# Nanobody design against a two-component system response regulator from Actinomycetota

Target sequence, possibly a single domain of the protein: MRLDPQARRAWRGGRELELTRTEFELLELLIRNAGVVLDHSTIYDRIWGYDFGPGSKNLAVYVGYLRRKLDEPQLIHTVRGVGYVLRED

Starting nanobody, numbered sequentially along the chain: DVQLVESGGGSVQAGGSLRLSCAASGRISDSKAVAWFRQAPGKEREFVVAIWLDDGSTSYADSVKGRFTISVDNAKDTVYLQMNSLKPEDTAVYYCAAKAHLYGTGDSKIYWGLGTQVTVSS

Folding the sequences together gives this model.
């Protein structure tokens, strides 16, 4: 995985990923914390600013978008009841 | 970095109205959320209202629901707080805050304005 944060561009191998701003930000958060399980509340706070107040976003939907765009093998793993982790297996 | 400048504060009689503005130095739409907070003398800063800029959803403190309305003008990079039916307990310094992603870190940061005084006389 390669990121260009200033251009909001990302690649898996030689393939550029076509990400929305929110998808890029979520991917960057996970990559910068690769191997660390990030819980739901941490991700909501950092991606959508829910520490200002509650919102209505569905994190699992955005993770699904990323999983589809990253393709196989799976990089983003669900930790049921806790959150998500990016790691290579 | 985002710089935020509030304006529109002043003195008003109870029952009156004021409109606060928060002008951003960058594109306001690049923020995740924008909020207004207020702080009265001798009190802790308290939440007033937030707007999430991706879908326009809002959250209001109970004490201001029905009286205050937040809105955004993306073309002017400005957030507004319309304050109606003002009460003396609304007297405070009002602060604009924005939460923005820090590209290259995977984190985010809250940027604060310097505040604008609102005084409501009985």
């Amino acid at each position: 995985m390669r990121l260009d944060p200033q251009a909001r561009r990302a690649w898996r191998g030689g393939r550029e990923l076509e990400l929305t701003r929110t998808e890029f930000e979520l991917l960057e958060l996970l990559i910068r914390n690769a191997g660390v399980v990030l819980d739901h509340s941490t991700i909501y706070d950092r991606i959508w600013g829910y520490d200002f107040g509650p919102g209505s976003k569905n994190l699992a939907v955005y993770v699904g978008y990323l999983r589809r765009k990253l393709d196989e093998p799976q990089l983003i793993h669900t930790v049921r009841g806790v959150g998500y982790v990016l790691r290579e297996d | 970095d985002v710089q935020l400048v509030e304006s529109g504060g002043g003195s008003v009689q109870a029952g009156g109205s004021l409109r606060l503005s928060c002008a951003a130095s960058g594109r306001i739409s690049d923020s995740k959320a924008v909020a207004w907070f207020r702080q009265a003398p001798g009190k802790e800063r308290e939440f007033v209202v937030a707007i999430w800029l991706d879908d326009g959803s809002t959250s209001y403190a109970d004490s201001v629901k029905g009286r205050f309305t937040i809105s955004v003008d993306n073309a002017k990079d400005t957030v507004y707080l319309q304050m109606n039916s003002l009460k003396p307990e609304d007297t405070a310094v009002y602060y604009c805050a924005a939460k923005a992603h820090l590209y290259g870190t995977g984190d985010s940061k809250i940027y604060w304005g310097l505040g604008t005084q609102v005084t409501v006389s009985s």

Every structure and effect described here is a computed prediction, and none rests on a binding measurement.

## 1. Ala97 to Phe

In the starting design, the first template, Ala97 of CDR3 packs against the target's Phe52. Replacing it with Phe gives a predicted loss. The mutant has no reliable pose, so its contacts cannot be read. Several binder side chains already surround the target's ring, and another ring probably does not fit.

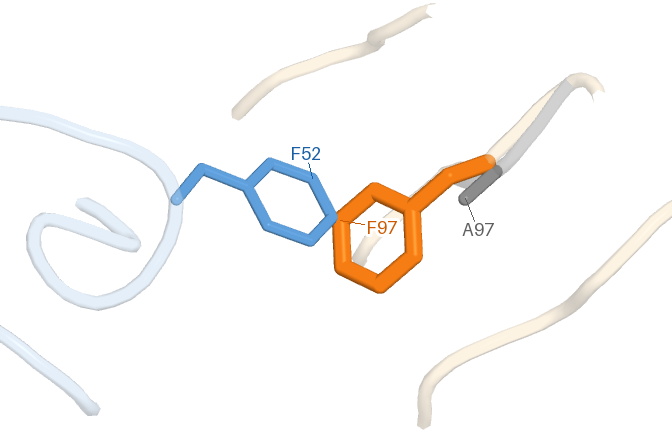
Ala97 to Phe is overlaid on the template's pose near target Phe52, with the old side chain gray, the new one orange and target residues blue. Only one of the repeated predictions is pictured each time, with dashes for its possible hydrogen bonds; some don't hold up in repeat predictions, and the text doesn't count them.

## 2. Gly106 to Val

Gly106, in CDR3, only grazes the target's Glu28, Leu29 and Arg32. With Val here, the prediction is a loss, and the binder finds no dependable placement. A branched side chain may crowd the target, or the loop may need the backbone freedom of glycine.

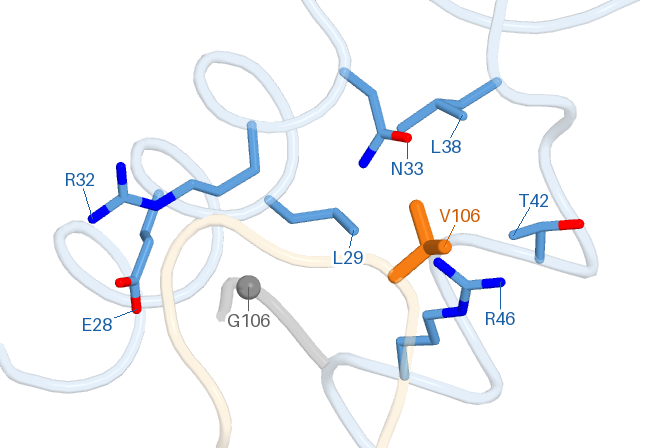
Gly106 to Val is overlaid on the template's pose near target Glu28, Leu29 and Arg32.

## 3. Ser108 to Asp

Ser108 of CDR3 lies at the fringe of the target's Asp45 and Arg46. Asp brings a predicted gain, and this mutant becomes the template.

Its own contacts do not explain the result, since it forms no salt bridge and sits near the like-charged target Glu25. Elsewhere, binder Lys32 shifts its packing from target Arg46 and Ile47 to Glu25, binder Ala50 meets target Phe52, and binder Trp52 meets target Lys57. The benefit may come from this resettling.

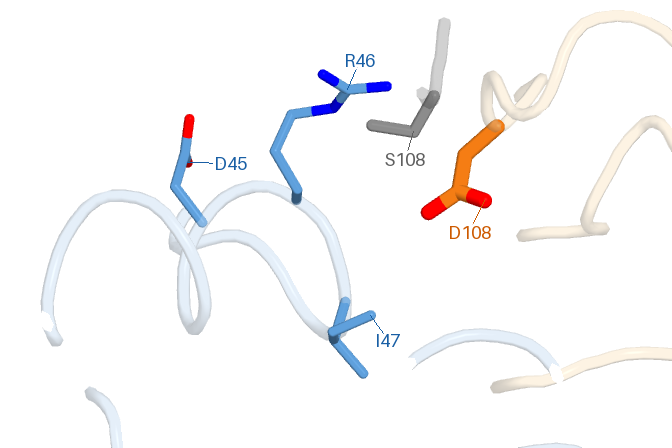
Ser108 to Asp is shown with target Asp45, Arg46 and Ile47.

## 4. His101 to Trp and Leu102 to Arg

In CDR3, His101 packs on target Glu25 and hydrogen-bonds to Glu28, while Leu102 has no lasting contact. Together the mutations yield a predicted gain, and both enter the template.

Trp101 lies across target Arg21, Thr22 and Glu25, where its broad ring can cover the nonpolar parts of polar side chains. Arg102 packs on target Glu25 and hydrogen-bonds to the backbone of Arg46, despite their shared charge. The added contact plausibly outweighs a few losses elsewhere, though this mutant alone cannot divide the credit.

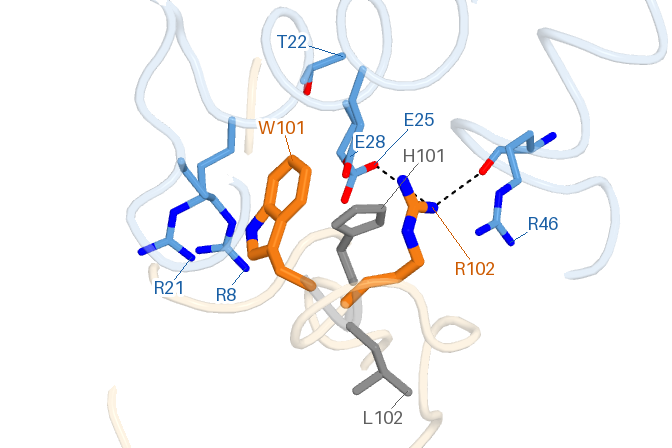
His101 to Trp and Leu102 to Arg are shown with target Arg21, Thr22, Glu25, Glu28 and Arg46.

## 5. Asp54 to Glu

Asp54, in CDR2, hydrogen-bonds to target Thr22 and forms a salt bridge with Lys57. Lengthening it to Glu produces a predicted gain and is carried forward. Glu54 gives up the salt bridge, keeps a bond to Thr22, and adds hydrogen bonds to the target backbone at Arg21 and Thr22. The extra methylene probably brings the carboxylate within reach of those backbone groups.

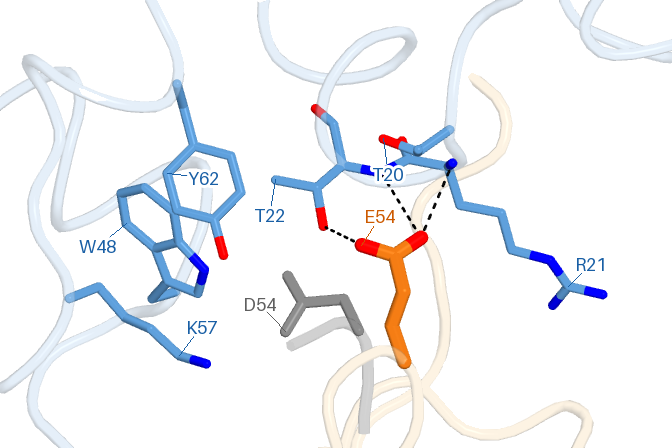
Asp54 to Glu is shown with target Thr20, Arg21, Thr22 and Lys57.

## 6. Ala35 to Tyr

The methyl group of Ala35, in CDR1, rests against target Phe52. Tyr causes a large predicted loss, and the template stands. No trustworthy pose emerges. As at binder position 97, an aromatic side chain likely fills the space that the target's ring needs.

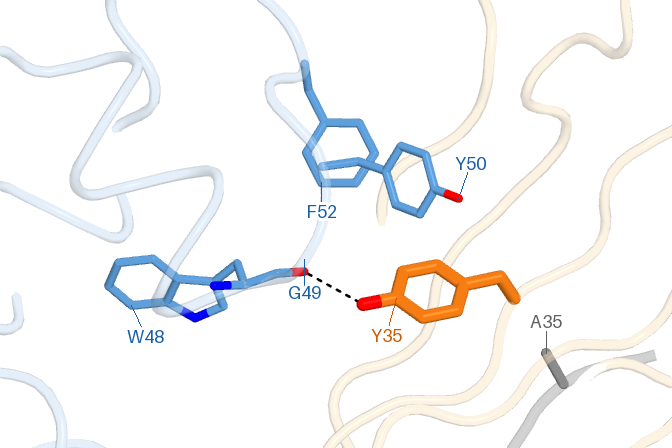
Ala35 to Tyr is shown with target Trp48, Gly49, Tyr50 and Phe52.

## 7. Glu54 to Gly

Binder Glu54 holds target Arg21 and Thr22 through hydrogen bonds. Removing its side chain leads to a large predicted loss. Gly54 makes no persistent contact and may also loosen CDR2. The Asp, Glu and Gly comparisons together suggest that this position needs a hydrogen-bond acceptor with enough reach.

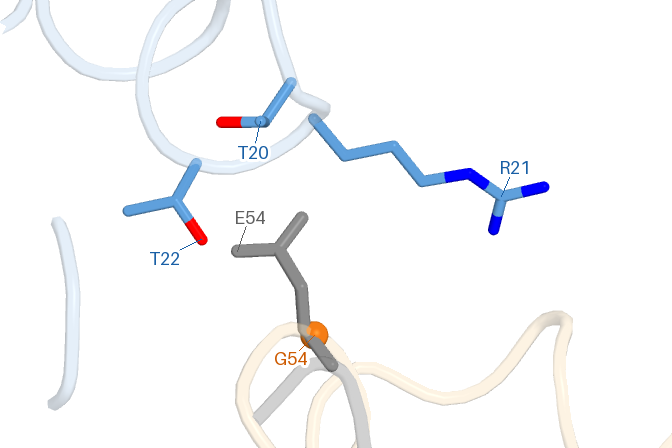
Glu54 to Gly is shown with target Thr20, Arg21 and Thr22.

## 8. Trp101 to His

This mutation restores the starting residue where binder Trp101 covers target Arg21, Thr22 and Glu25, leaving Arg102 in place. The result is a predicted loss, so Trp stays.

His101 packs only on Arg21 and hydrogen-bonds to Glu25, while binder Glu54 picks up target Thr20. These polar contacts apparently cannot replace the larger ring. The reversion isolates a contribution from Trp101 but leaves that of Arg102 unknown.

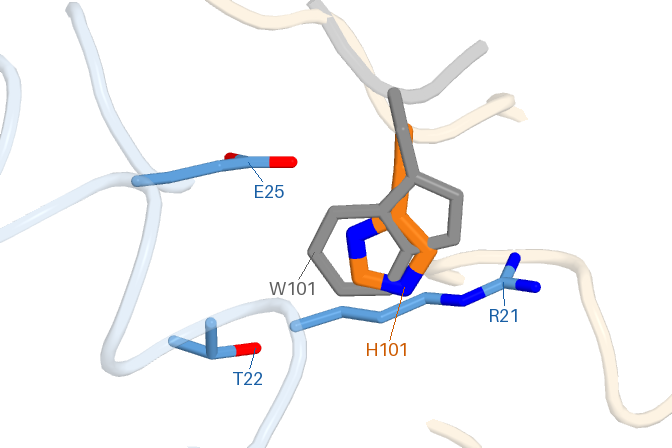
Trp101 to His is shown with target Arg21, Thr22 and Glu25.

## 9. Ser59 to Met and Asp108 to Lys

Ser59 of CDR2 brushes target Pro54 and Ser56, and Asp108 of CDR3 only skims target Arg46. The pair leaves the prediction essentially unchanged and is not kept.

Met59 packs on target Pro54, Lys108 makes no regular contact, and binder Tyr103 gains packing on target Phe24 and Glu25. Unless the two effects cancel, position 108 tolerates either charge, which argues against a simple electrostatic reason for the earlier gain with Asp.

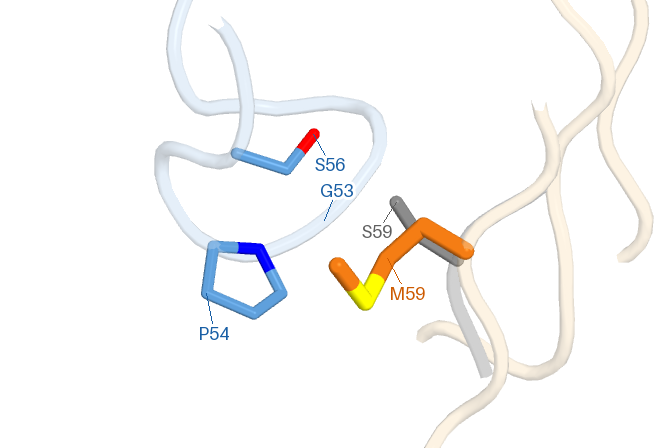
Ser59 to Met is shown with target Gly53, Pro54 and Ser56.

## 10. Lys99 to Arg and Gly104 to Leu

Lys99 of CDR3 hydrogen-bonds to the backbone of target Trp48, pairs with Asp51 and packs on Phe52. Binder Gly104 makes a backbone hydrogen bond to target Glu28. A predicted gain follows, and the double mutant becomes the template.

Arg99 keeps all the interactions of Lys, whereas Leu104 loses the bond and has no stable contact. Binder Tyr103 now packs on target Arg21 and Phe24 and hydrogen-bonds to Arg21. The guanidinium may hold its partners better, or Leu may restrain the loop in a shape that suits Tyr103. Neither mutation is tested alone.

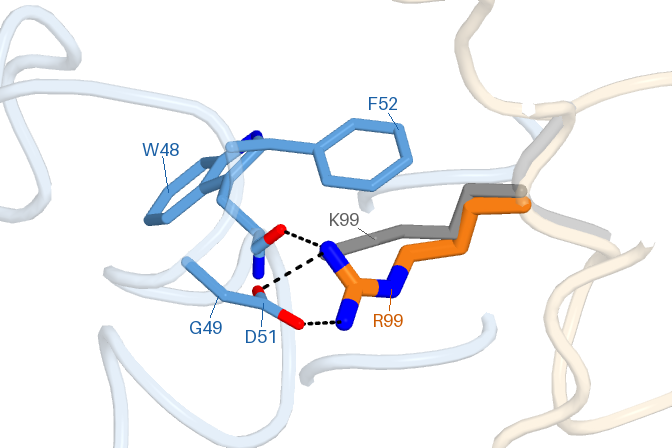
Lys99 to Arg is shown with target Trp48, Gly49, Asp51 and Phe52.

## 11. Lys32 to Arg and Ser59 to Asp

Lys32, in CDR1, forms a salt bridge with target Glu25 and bonds to the backbone of Ile47. Binder Ser59 lightly touches target Gly53, Pro54 and Ser56. The combination is a large predicted loss and is set aside.

Arg32 keeps both interactions and adds the backbone of target Arg46. Asp59 packs on target Pro54, bonds to Ser56 and pairs with Lys57. However, binder Asp55 loses target Lys57 and Tyr62, and binder Phe47 leaves target Pro54. Asp59 may be competing with a better-placed acid, although Arg32 could share the blame.

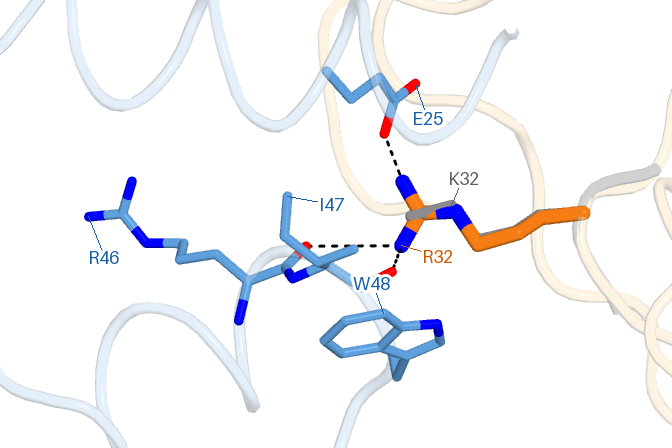
Lys32 to Arg is shown with target Glu25, Arg46, Ile47 and Trp48.

## 12. Ala35 to Pro

Binder Ala35, which packs on target Phe52, here becomes Pro. The predicted loss is large. Pro35 still touches the ring, but binder Phe47 loses target Gly53 and Pro54, and binder Arg99 loses its salt bridge to target Asp51. Proline lacks a backbone NH and probably distorts the strand that supports this pocket.

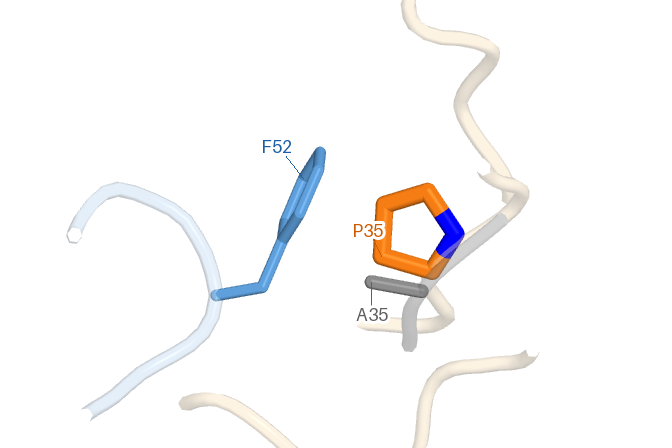
Ala35 to Pro is shown with target Phe52.

## 13. Asp55 to Val

Asp55 of CDR2 pairs with target Lys57 and hydrogen-bonds to Tyr62. Changing it to Val brings a large predicted loss. Val55 hardly reaches Lys57, and binder Arg102 also stops packing on target Arg46. A nonpolar side chain can make neither of the acid's interactions, which likely accounts for the result.

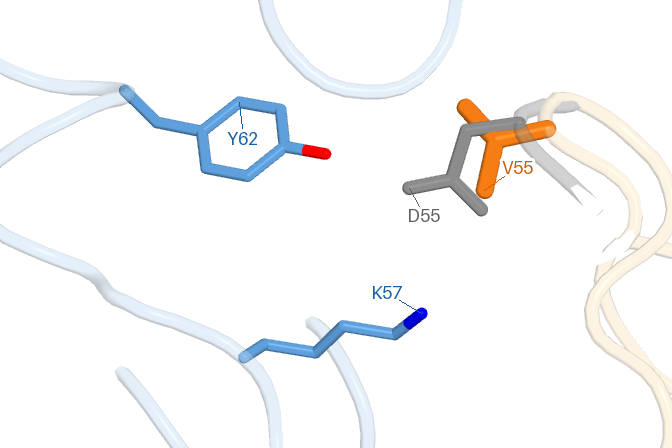
Asp55 to Val is shown with target Lys57 and Tyr62.

## 14. Ala35 to Glu and Tyr103 to Val

Binder Ala35 sits against target Phe52. Tyr103, in CDR3, packs on target Arg8, Arg21, Phe24 and Glu25, with hydrogen bonds to Arg21 and, through its own backbone, Glu25. This mutant suffers a large predicted loss.

The pose shifts, and neither new residue holds a contact. Binder Ala33 and Phe37 come off target Phe52, and binder Asp30 loses its salt bridge to target Arg21. Placing a charge in a nonpolar pocket and removing a broad aromatic contact could each be responsible.

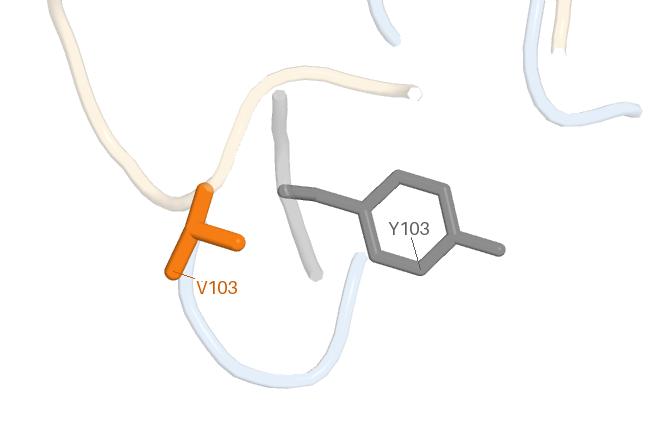
Tyr103 to Val is shown with the old binder laid onto the new pose, where no target residue is near enough to draw.

## 15. Trp52 to Met and Ser59 to Gly

In CDR2, Trp52 packs on target Trp48, Phe52 and Lys57, while Ser59 grazes target Gly53, Pro54 and Ser56. The outcome is a large predicted loss.

Met52 retains only Trp48, and Gly59 just brushes target Phe52. Binder Ala33 and Phe37 lose that ring, and binder Arg99 loses target Asp51. The missing indole may open one side of the pocket, though glycine could also destabilize the strand.

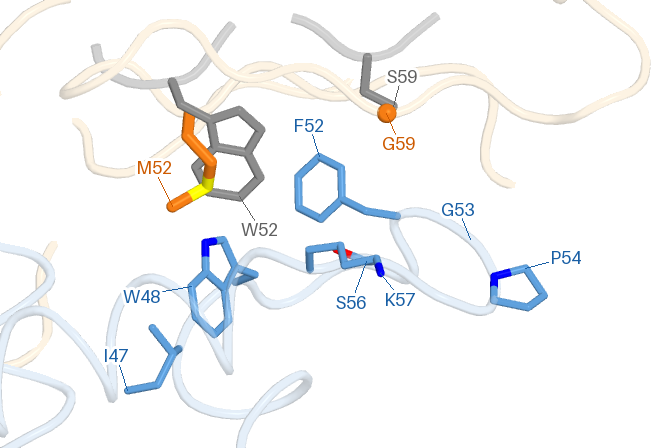
Trp52 to Met and Ser59 to Gly are shown with target Trp48, Phe52, Gly53, Pro54, Ser56 and Lys57.

## 16. Ala97 to Val

In the current template, binder Ala97 makes only slight contact with target Phe52. Val gives a large predicted loss. It does pack on the ring, but binder Phe47, Asp55 and Arg102 lose contacts with target Pro54, Tyr62 and Arg46, respectively. Even modest bulk seems to keep the target from seating fully, consistent with the result for Phe.

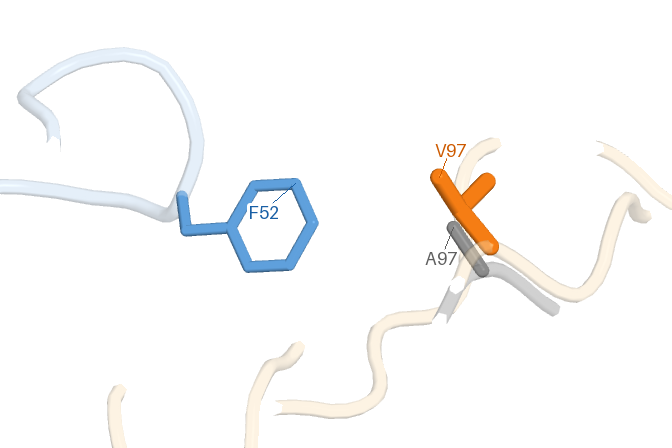
Ala97 to Val is shown with target Phe52.

## 17. Trp101 to His

Binder Trp101 still spans target Arg21, Thr22 and Glu25, now in a template carrying Arg99 and Leu104. In this setting His produces a large predicted loss. It packs only on Arg21, and binder Tyr103 loses its backbone bond to target Glu25. Trp101 may therefore help position its neighbor as well as cover the target.

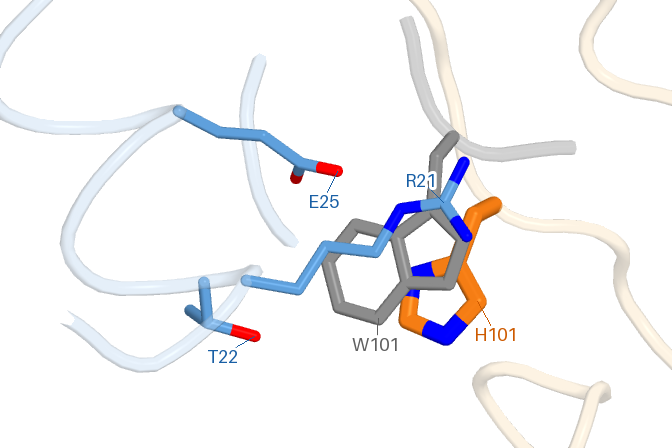
Trp101 to His is shown with target Arg21, Thr22 and Glu25.

## The best design

Mutant 10 is the best overall, with a confidently modelled interface and a large predicted gain over the start. It carries Asp54 to Glu, Lys99 to Arg, His101 to Trp, Leu102 to Arg, Gly104 to Leu and Ser108 to Asp.

Final sequence: DVQLVESGGGSVQAGGSLRLSCAASGRISDSKAVAWFRQAPGKEREFVVAIWLEDGSTSYADSVKGRFTISVDNAKDTVYLQMNSLKPEDTAVYYCAARAWRYLTGDDKIYWGLGTQVTVSS

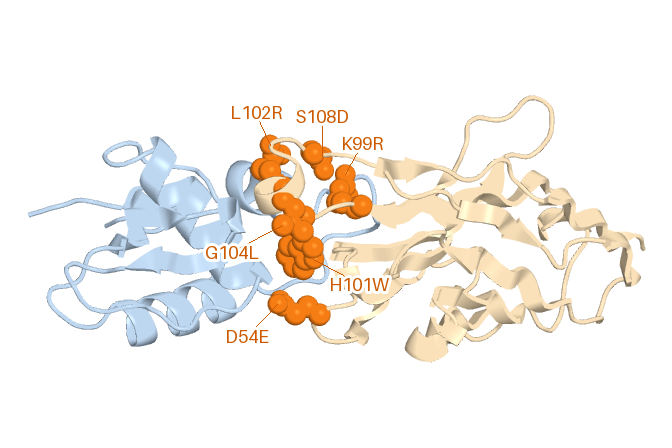
The final complex shows the target in pale blue and the binder in pale orange, with side chains that differ from the start as orange spheres.

## What this target wants

The predictions favor a roomy nonpolar pocket for target Phe52, lined by binder Ala33, Ala35, Phe37, Phe47, Ala50, Trp52, Arg99 and Ile110. Binder positions 35 and 97 do best as alanine.

On the target helix bearing Arg21, Thr22, Phe24 and Glu25, they favor broad aromatic side chains. Binder Trp101 has direct support, while Tyr103 is supported by its contacts and a double mutant.

The preferred polar contacts are precisely placed: binder Glu54 at the target's Arg21 and Thr22 backbone, and binder Asp55 at target Lys57 and Tyr62. The best model also pairs binder Asp30, Lys32 and Arg99 with target Arg21, Glu25 and Asp51, respectively.

The predictions disfavor extra bulk around target Phe52, proline at binder position 35, valine in place of binder Gly106, and removing either acid at binder positions 54 and 55. They also suggest caution with an added acid at binder position 59, since new contacts can come at the cost of better ones.